The binder, a nanobody, covers one face of a helix on its target, along with a neighbouring strand and the adjoining loops. This surface mixes hydrophobic and charged side chains and belongs to an Smr domain-containing protein from Lentisphaerota.

Target sequence: MSSKKNKKVMYHYDMELDLHGCNAEDAIVLLDRTILANENSSIMVIHGKGSGILRRAVRDFLKGNRFVRDVHYGEDINIIGADGITVVYTL

Starting nanobody: EVQLVESGGGLVQPGRSLTLSCAASGFTFSGTFSGWYRQAPGKQRELVAAIYWRYTIYADSVKGRFTISRDNAKNSIYLQMNSLRPEDTALYYCAAMTPGEIEPYWGQGTQVTVSS

The predicted pose of the binder on its target:
């Protein structure tokens, strides 16, 4: 049993960015612009599980991004919908 | 020269509505990441709403109450603000980022005050 059942862990975030259903190119533009628009903030990025294409695109984009302070994958922080979420902390 | 001109701010009672408008000259909103930010005294400026092509984004605090839209023919964006609350009191800025740019173009701001 890899997933936690603690549905209520409400991760604090300043902005929810729902990329579910976006094509990857538009999703990355939205993510990039939202990171730039939200300094010293936390963004809950909802990309979904699906085929994993969008999730991978999002997570690859975040690696080495100079405006990103930290990234937490949903599956590592025990929140509902874990695999479909990535939390971004901006500089 | 690029210019963003906000209008529609004012003093309103809680529960009422306002519509903010931002007209652009010197560039076109179509294809930009553009929207509305607000800053209350002593607080960090925050993104309120943004529009990129058909996609819209809202701060959690305004979801369900505010609606952003773009009219390409008028080269303008709008923020419909319903069910206004005192905590919505702020200076509201129109802003736009063209593709490939990091620095937004900013308007001068329009004040919204929600008070009895």
């Amino acid at each position: 049993m890899s997933s936690k059942k603690n549905k209520k862990v409400m991760y604090h975030y300043d902005m929810e960015l729902d990329l579910h259903g976006c094509n990857a190119e538009d999703a990355i533009v939205l993510l990039d612009r939202t990171i730039l628009a939200n300094e010293n903030s936390s963004i809950m990025v909802i990309h979904g599980k699906g085929s994993g294409i969008l999730r991978r695109a999002v997570r690859d984009f975040l690696k080495g991004n100079r405006f990103v302070r930290d990234v937490h994958y949903g599956e590592d922080i025990n929140i509902i919908g874990a695999d479909g979420i990535t939390v971004v902390y901006t500089l | 020269e690029v210019q963003l001109v906000e209008s529609g701010g004012g003093l309103v009672q809680p529960g009422r509505s306002l519509t903010l408008s931002c007209a652009a000259s010197g560039f076109t909103f179509s294809g930009t990441f553009s929207g509305w930010y607000r800053q209350a005294p002593g607080k960090q400026r925050e993104l309120v709403a943004a529009i990129y092509w058909r996609y819209t984004i809202y701060a959690d605090s305004v979801k369900g109450r505010f609606t952003i839209s773009r009219d390409n023919a008028k080269n303008s964006i709008y923020l419909q603000m319903n069910s206004l609350r005192p905590e919505d009191t702020a200076l509201y800025y129109c802003a736009a980022m063209t593709p490939g740019e990091i620095e937004p173009y900013w308007g001068q701001g329009t004040q919204v005050t929600v008070s009895s």

Every structure and binding outcome here is computed, not measured. Residues are numbered sequentially along each chain, not by an antibody scheme. Each mutant is built on the working design, the best nanobody so far.

## Mutant 1: Met97→Tyr

Met97, in the binder's CDR3, rests against target Arg33 and Ala37. Checked in silico, the swap to tyrosine looks like a wash, so methionine stays. Tyr97 keeps the Arg33 contact but loses Ala37, and its extra bulk brings no evident benefit.

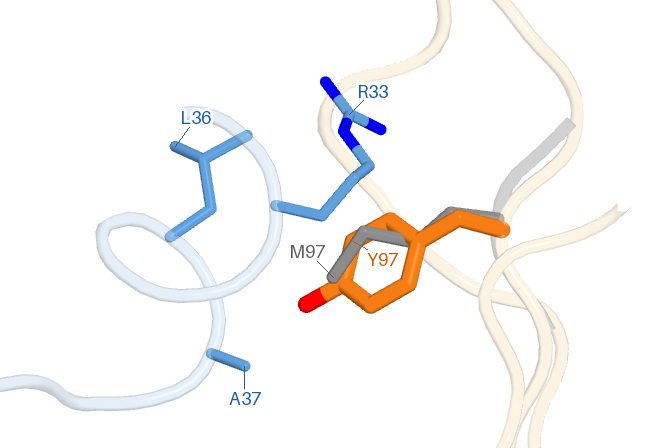
Met97→Tyr beside target Arg33, Leu36 and Ala37, with the old side chain gray, the new one orange and target residues blue. Throughout, dashed lines are the polar contacts of just the one model drawn; the discussion ignores those that don't recur across predictions.

## Mutant 2: Tyr55→His

Tyr55 of CDR2 touches target Cys22, Asp26 and Leu30 and hydrogen-bonds to Asp26. Introduced into the working design, histidine produces a predicted loss in binding. No reliable pose emerges, but the smaller ring probably cannot cover the same patch and reach Asp26.

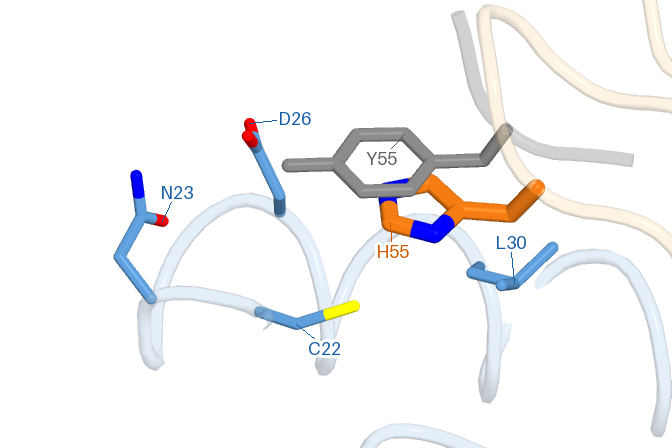
Tyr55→His near target Cys22, Asp26 and Leu30.

## Mutant 3: Ile57→Asn

Ile57, also in CDR2, leans on Leu17 in the target's strand. With asparagine there, binding is expected to fall sharply. The binder's placement becomes uncertain, perhaps because a polar amide makes a poor partner for leucine.

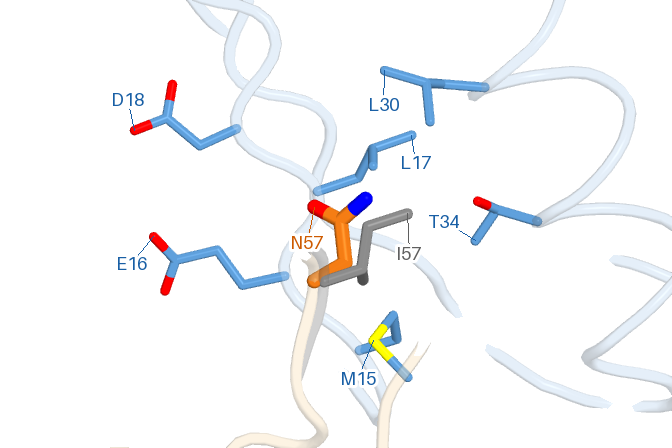
Ile57→Asn overlaid on the earlier pose, near target Met15, Leu17 and Thr34.

## Mutant 4: Tyr52→Asn

Tyr52 of CDR2 lies across Asp26, Val29 and Leu30 on the target's helix. In silico, asparagine looks like a major downgrade. The model finds no convincing complex, and the short amide is probably too small and polar to cover this patch.

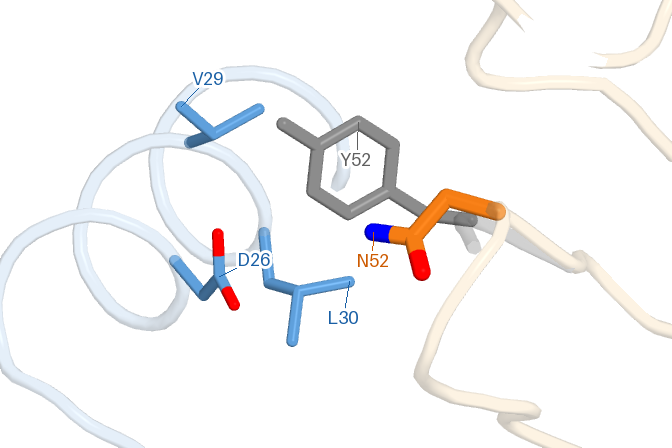
Tyr52→Asn overlaid on the earlier pose, with target Asp26, Val29 and Leu30.

## Mutant 5: Tyr52→Arg

Arginine now replaces the same ring over target Asp26, Val29 and Leu30. The swap produces a large loss in predicted binding, with no dependable pose. Arginine could in principle pair with Asp26, but length and charge apparently cannot replace an aromatic face.

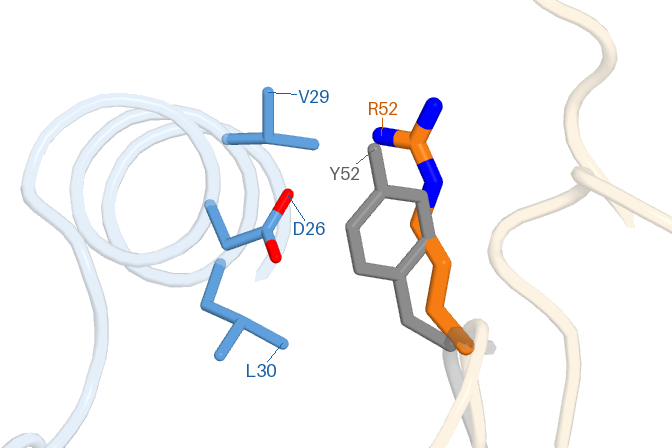
Tyr52→Arg set onto the earlier pose, with target Asp26, Val29 and Leu30.

## Mutant 6: Phe33→Asp

The binder's Phe33, in CDR1, sits against target Leu30 and Arg33. Once aspartate takes its place, binding is expected to drop steeply. No pose is trustworthy, suggesting that any attraction to Arg33 fails to repay the lost hydrophobic packing.

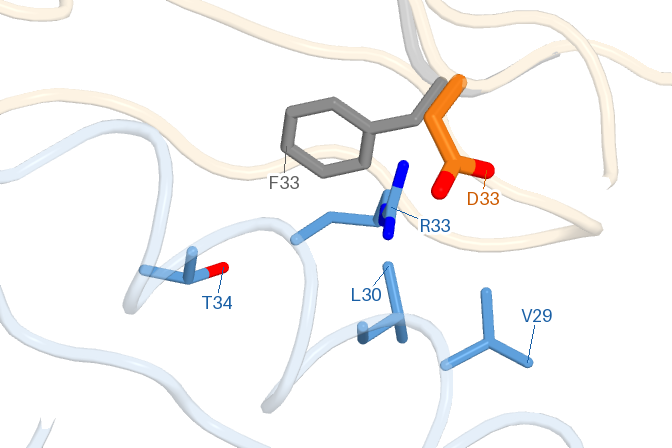
Phe33→Asp overlaid on the earlier pose, near target Leu30 and Arg33.

## Mutant 7: Met97→Phe

Phenylalanine replaces the CDR3 methionine that touches target Arg33 and Ala37. Checked computationally, it looks like an upgrade, and it joins the working design.

Phe97 nestles against target Leu36 and Ala37, and other contacts adjust. Binder Tyr37 gains a hydrogen bond to the backbone of target Ala37, binder Asp60 meets target Tyr13, and binder Ile57 trades target Leu17 for Thr34. Since tyrosine brings no gain here, this hydrophobic spot seems to prefer a ring without a hydroxyl.

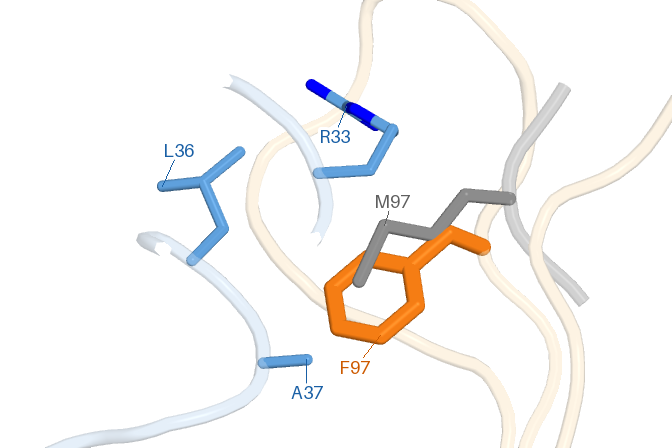
Met97→Phe beside target Arg33, Leu36 and Ala37.

## Mutant 8: Phe33→Ile

Binder Phe33 now contacts target Arg33 and Ala37. Placed in the working design, isoleucine produces a heavy loss in modelled binding, and the pose is unresolved. Hydrophobicity alone seems insufficient, perhaps because a branched chain cannot mimic a flat ring.

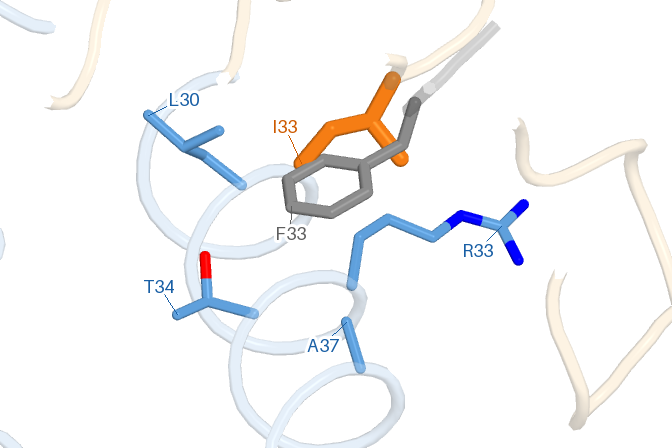
Phe33→Ile near target Leu30, Arg33 and Ala37.

## Mutant 9: Trp53→Lys

Trp53 in CDR2 makes no consistent contact with the target. With lysine in its place, binding is expected to increase, and the swap is carried forward. Lys53 lies against target Asp26 and forms a salt bridge with it. The gain probably comes from giving an idle position a charge that complements its neighbour.

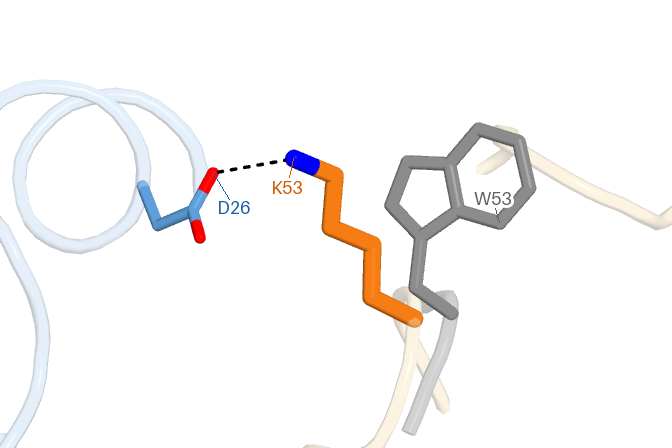
Trp53→Lys beside target Asp26.

## Mutant 10: Tyr52→Gly

Binder Tyr52 currently covers target Val29 and Leu30. In silico, glycine looks like a severe downgrade, leaving no credible pose. Removing the side chain likely uncovers the hydrophobic patch and may also loosen CDR2.

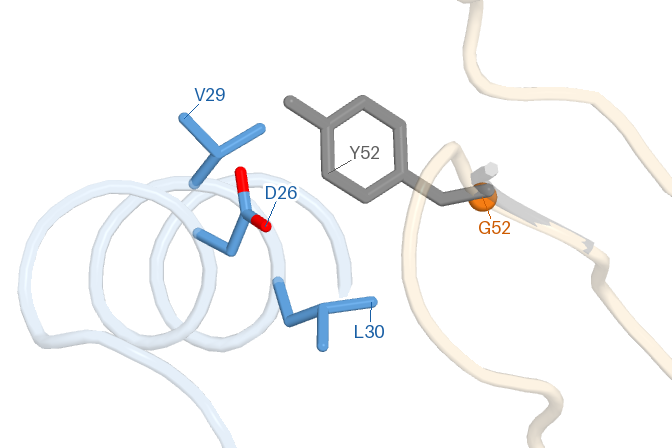
Tyr52→Gly overlaid on the earlier pose, with target Asp26, Val29 and Leu30.

## Mutant 11: Phe97→Asp

Binder Phe97 presses on target Leu36 and Ala37. Introduced here, aspartate produces a large predicted loss in binding.

Asp97 forms a salt bridge with target Arg33, but binder Tyr37 loses its hydrogen bond to the target backbone. Binder Leu47 moves from target Asn38 to Ala37, and binder Ile57 from target Met15 to Leu17. The new charge pair is apparently worth less than the packing it displaces.

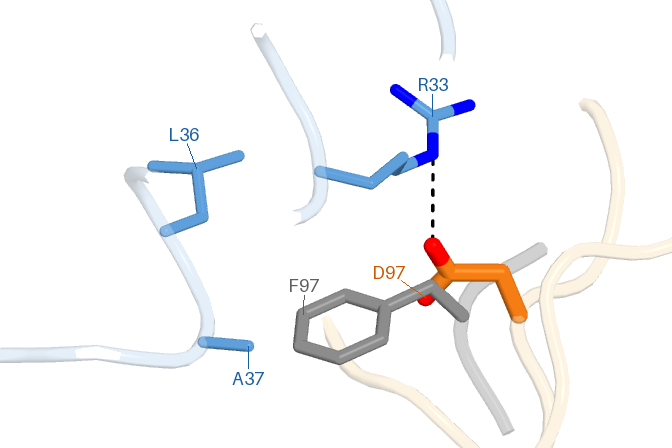
Phe97→Asp beside target Arg33, Leu36 and Ala37.

## Mutant 12: Arg54→Asn, Ile57→Gly, Ala59→Asp

In CDR2, Arg54 has no lasting target contact, Ile57 touches target Met15 and Thr34, and Ala59 grazes target Asp14 and Met15. With all three swapped, binding is expected to decrease greatly. No clear pose results. Glycine removes hydrophobic bulk and aspartate may repel target Asp14, but the effects cannot be separated.

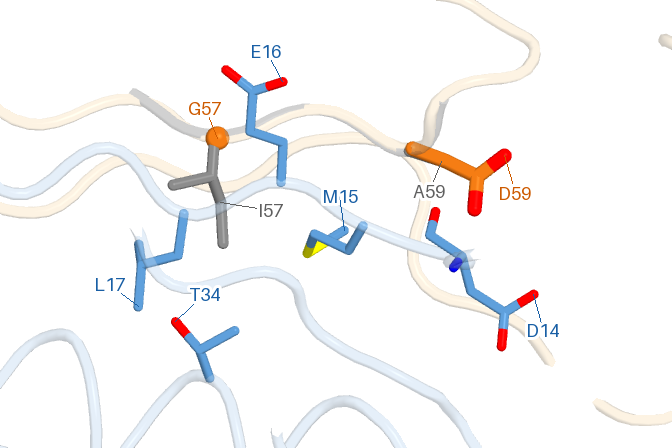
Ile57→Gly and Ala59→Asp overlaid on the earlier pose, near target Asp14, Met15 and Thr34.

## Mutant 13: Tyr52→Ala, Tyr55→Trp, Phe97→Tyr

Three binder rings change: Tyr52 on target Val29 and Leu30, Tyr55 on target Cys22, Asp26 and Leu30, and Phe97 on target Leu36 and Ala37. Checked in silico, the set looks like a steep downgrade, without a reliable pose. Losing the ring at 52 would fit earlier results, though the other swaps may contribute.

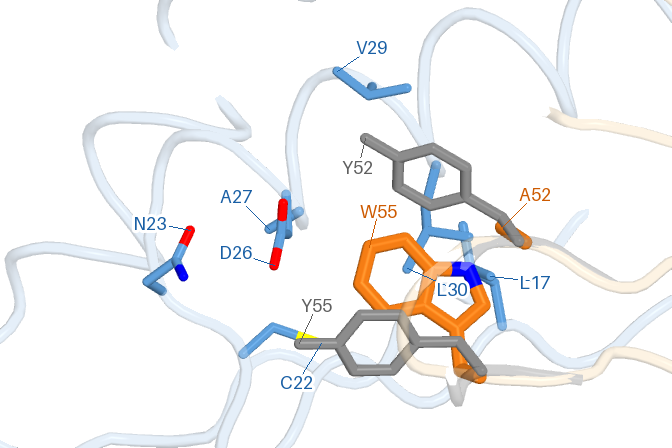
Tyr52→Ala and Tyr55→Trp set onto the earlier pose, near target Cys22, Asp26, Val29 and Leu30.

## Mutant 14: Tyr52→Trp, Lys53→Arg, Thr98→Leu

On the binder, Tyr52 covers target Val29 and Leu30, Lys53 pairs with target Asp26, and Thr98 of CDR3 brushes target Arg33. Introduced together, the swaps produce a predicted gain in binding, and all three enter the working design.

Trp52 spans target Asp26 as well as Val29 and Leu30, Arg53 keeps the salt bridge, and Leu98 still only skims target Arg33. The broader ring is a plausible cause, but no mutant isolates it.

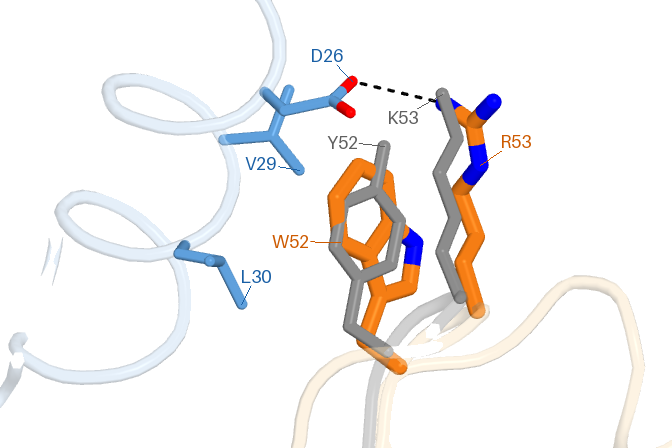
Tyr52→Trp and Lys53→Arg with target Asp26, Val29 and Leu30.

## Mutant 15: Phe33→Ser

Binder Phe33 still lies against target Arg33 and Ala37. Once serine replaces it, binding is expected to fall far below that of the working design. The model cannot place the binder with confidence, presumably because little is left to meet the helix here.

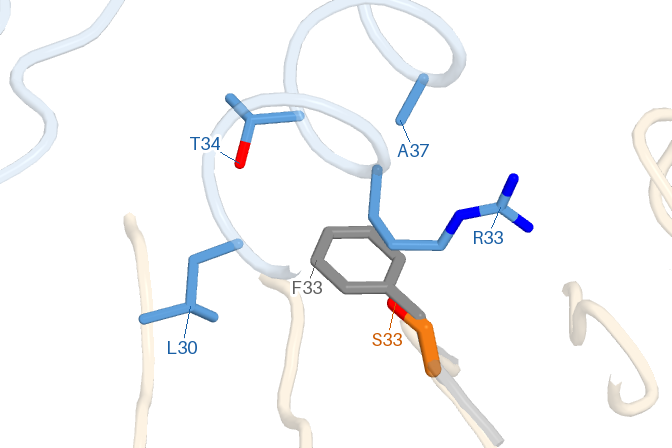
Phe33→Ser overlaid on the earlier pose, near target Arg33 and Ala37.

## Mutant 16: Phe33→Ile

Isoleucine again replaces the ring that touches target Arg33 and Ala37, now in the updated working design. Computationally, it looks like a major downgrade. The binder adopts a different pose, with Ile33 on target Met10 and Tyr13. These contacts probably signal that the original fit is lost.

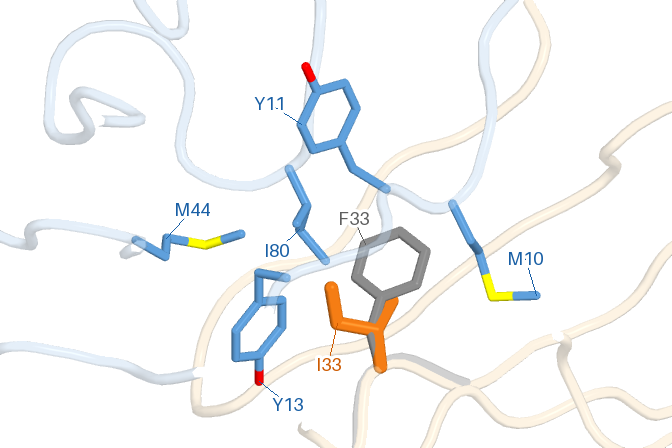
Phe33→Ile with the old binder overlaid on the new pose, near target Met10 and Tyr13.

## Mutant 17: Phe33→Met

Flexible methionine replaces binder Phe33, the partner of target Arg33 and Ala37. In the working design, it produces a large loss in computed binding.

The pose shifts and Met33 meets target Met10 and Tyr13. Binder Tyr37 stops packing against target Ala37, and binder Gln44 loses its hydrogen bonds to target Glu39 and Asn40. The ring at 33 may therefore help seat the whole nanobody.

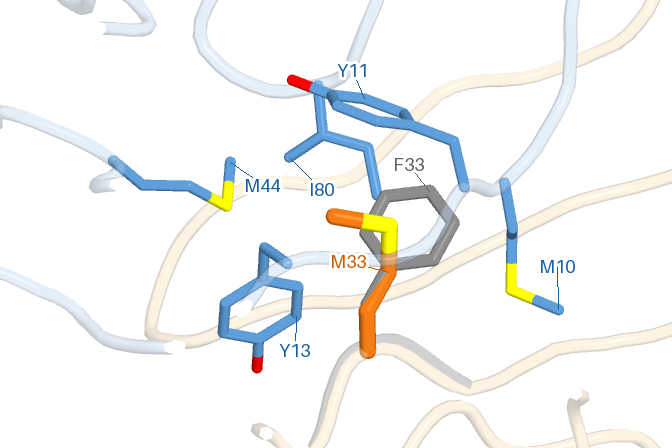
Phe33→Met with the old binder overlaid on the new pose, near target Met10 and Tyr13.

## Mutant 18: Ile57→Val, Leu98→His, Ile102→Thr

Binder Ile57 touches target Met15 and Thr34, while in CDR3 Leu98 grazes target Arg33 and Ile102 rests on target Leu36. With these swaps, binding is expected to stay about level, so the working design is unchanged.

Val57 keeps only target Met15, His98 remains marginal, and Thr102 touches target Leu36 and Phe67. Each change may be mild, or their effects may cancel.

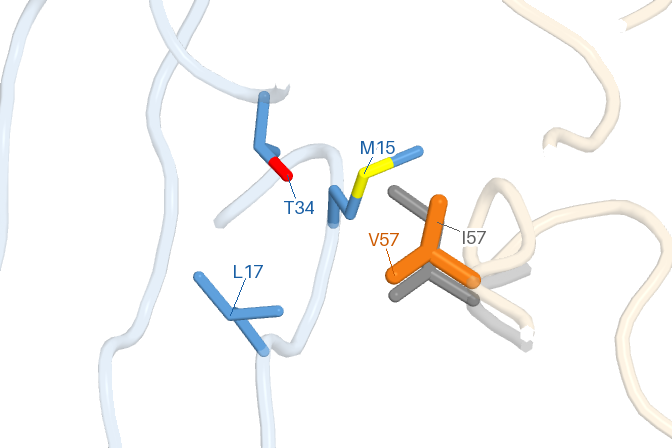
Ile57→Val near target Met15, Leu17 and Thr34.

## What this target wants

The best design overall is mutant 14, predicted to bind far better than the start. It carries Tyr52→Trp, Trp53→Arg, Met97→Phe and Thr98→Leu.

Final nanobody: EVQLVESGGGLVQPGRSLTLSCAASGFTFSGTFSGWYRQAPGKQRELVAAIWRRYTIYADSVKGRFTISRDNAKNSIYLQMNSLRPEDTALYYCAAFLPGEIEPYWGQGTQVTVSS

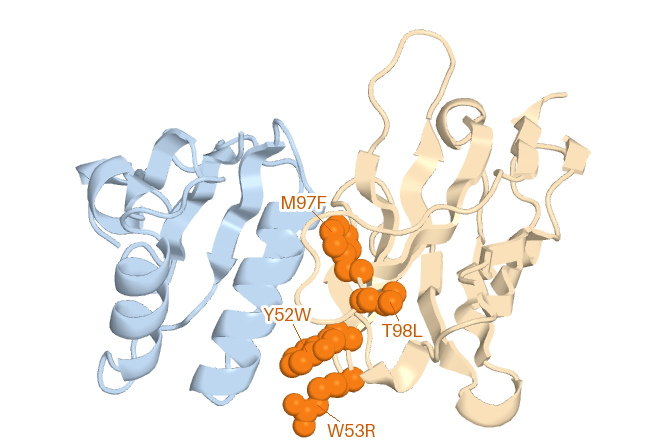
The final complex, with the target pale blue, the binder pale orange and side chains that differ from the start as orange spheres.

The predictions favor aromatic binder side chains along the target's helix. Phenylalanine at 33 meets target Arg33 and Ala37, and phenylalanine at 97 covers target Leu36 and Ala37. Tryptophan or tyrosine at 52 lies over target Val29 and Leu30. Tyrosine at 55 hydrogen-bonds to target Asp26, which also pairs with a lysine or arginine at binder position 53.

Binder position 57 appears to need an aliphatic side chain, while 98 and 102 seem more tolerant, though they are varied only in combination. The unaltered framework adds hydrogen bonds from Tyr37, Gln44 and Asp60, and a salt bridge from Lys63 to target Glu16.

The predictions argue against non-aromatic residues at binder positions 33 and 52, histidine at 55, asparagine at 57 and aspartate at 97. They favor charge where it adds a contact and leaves the hydrophobic packing intact.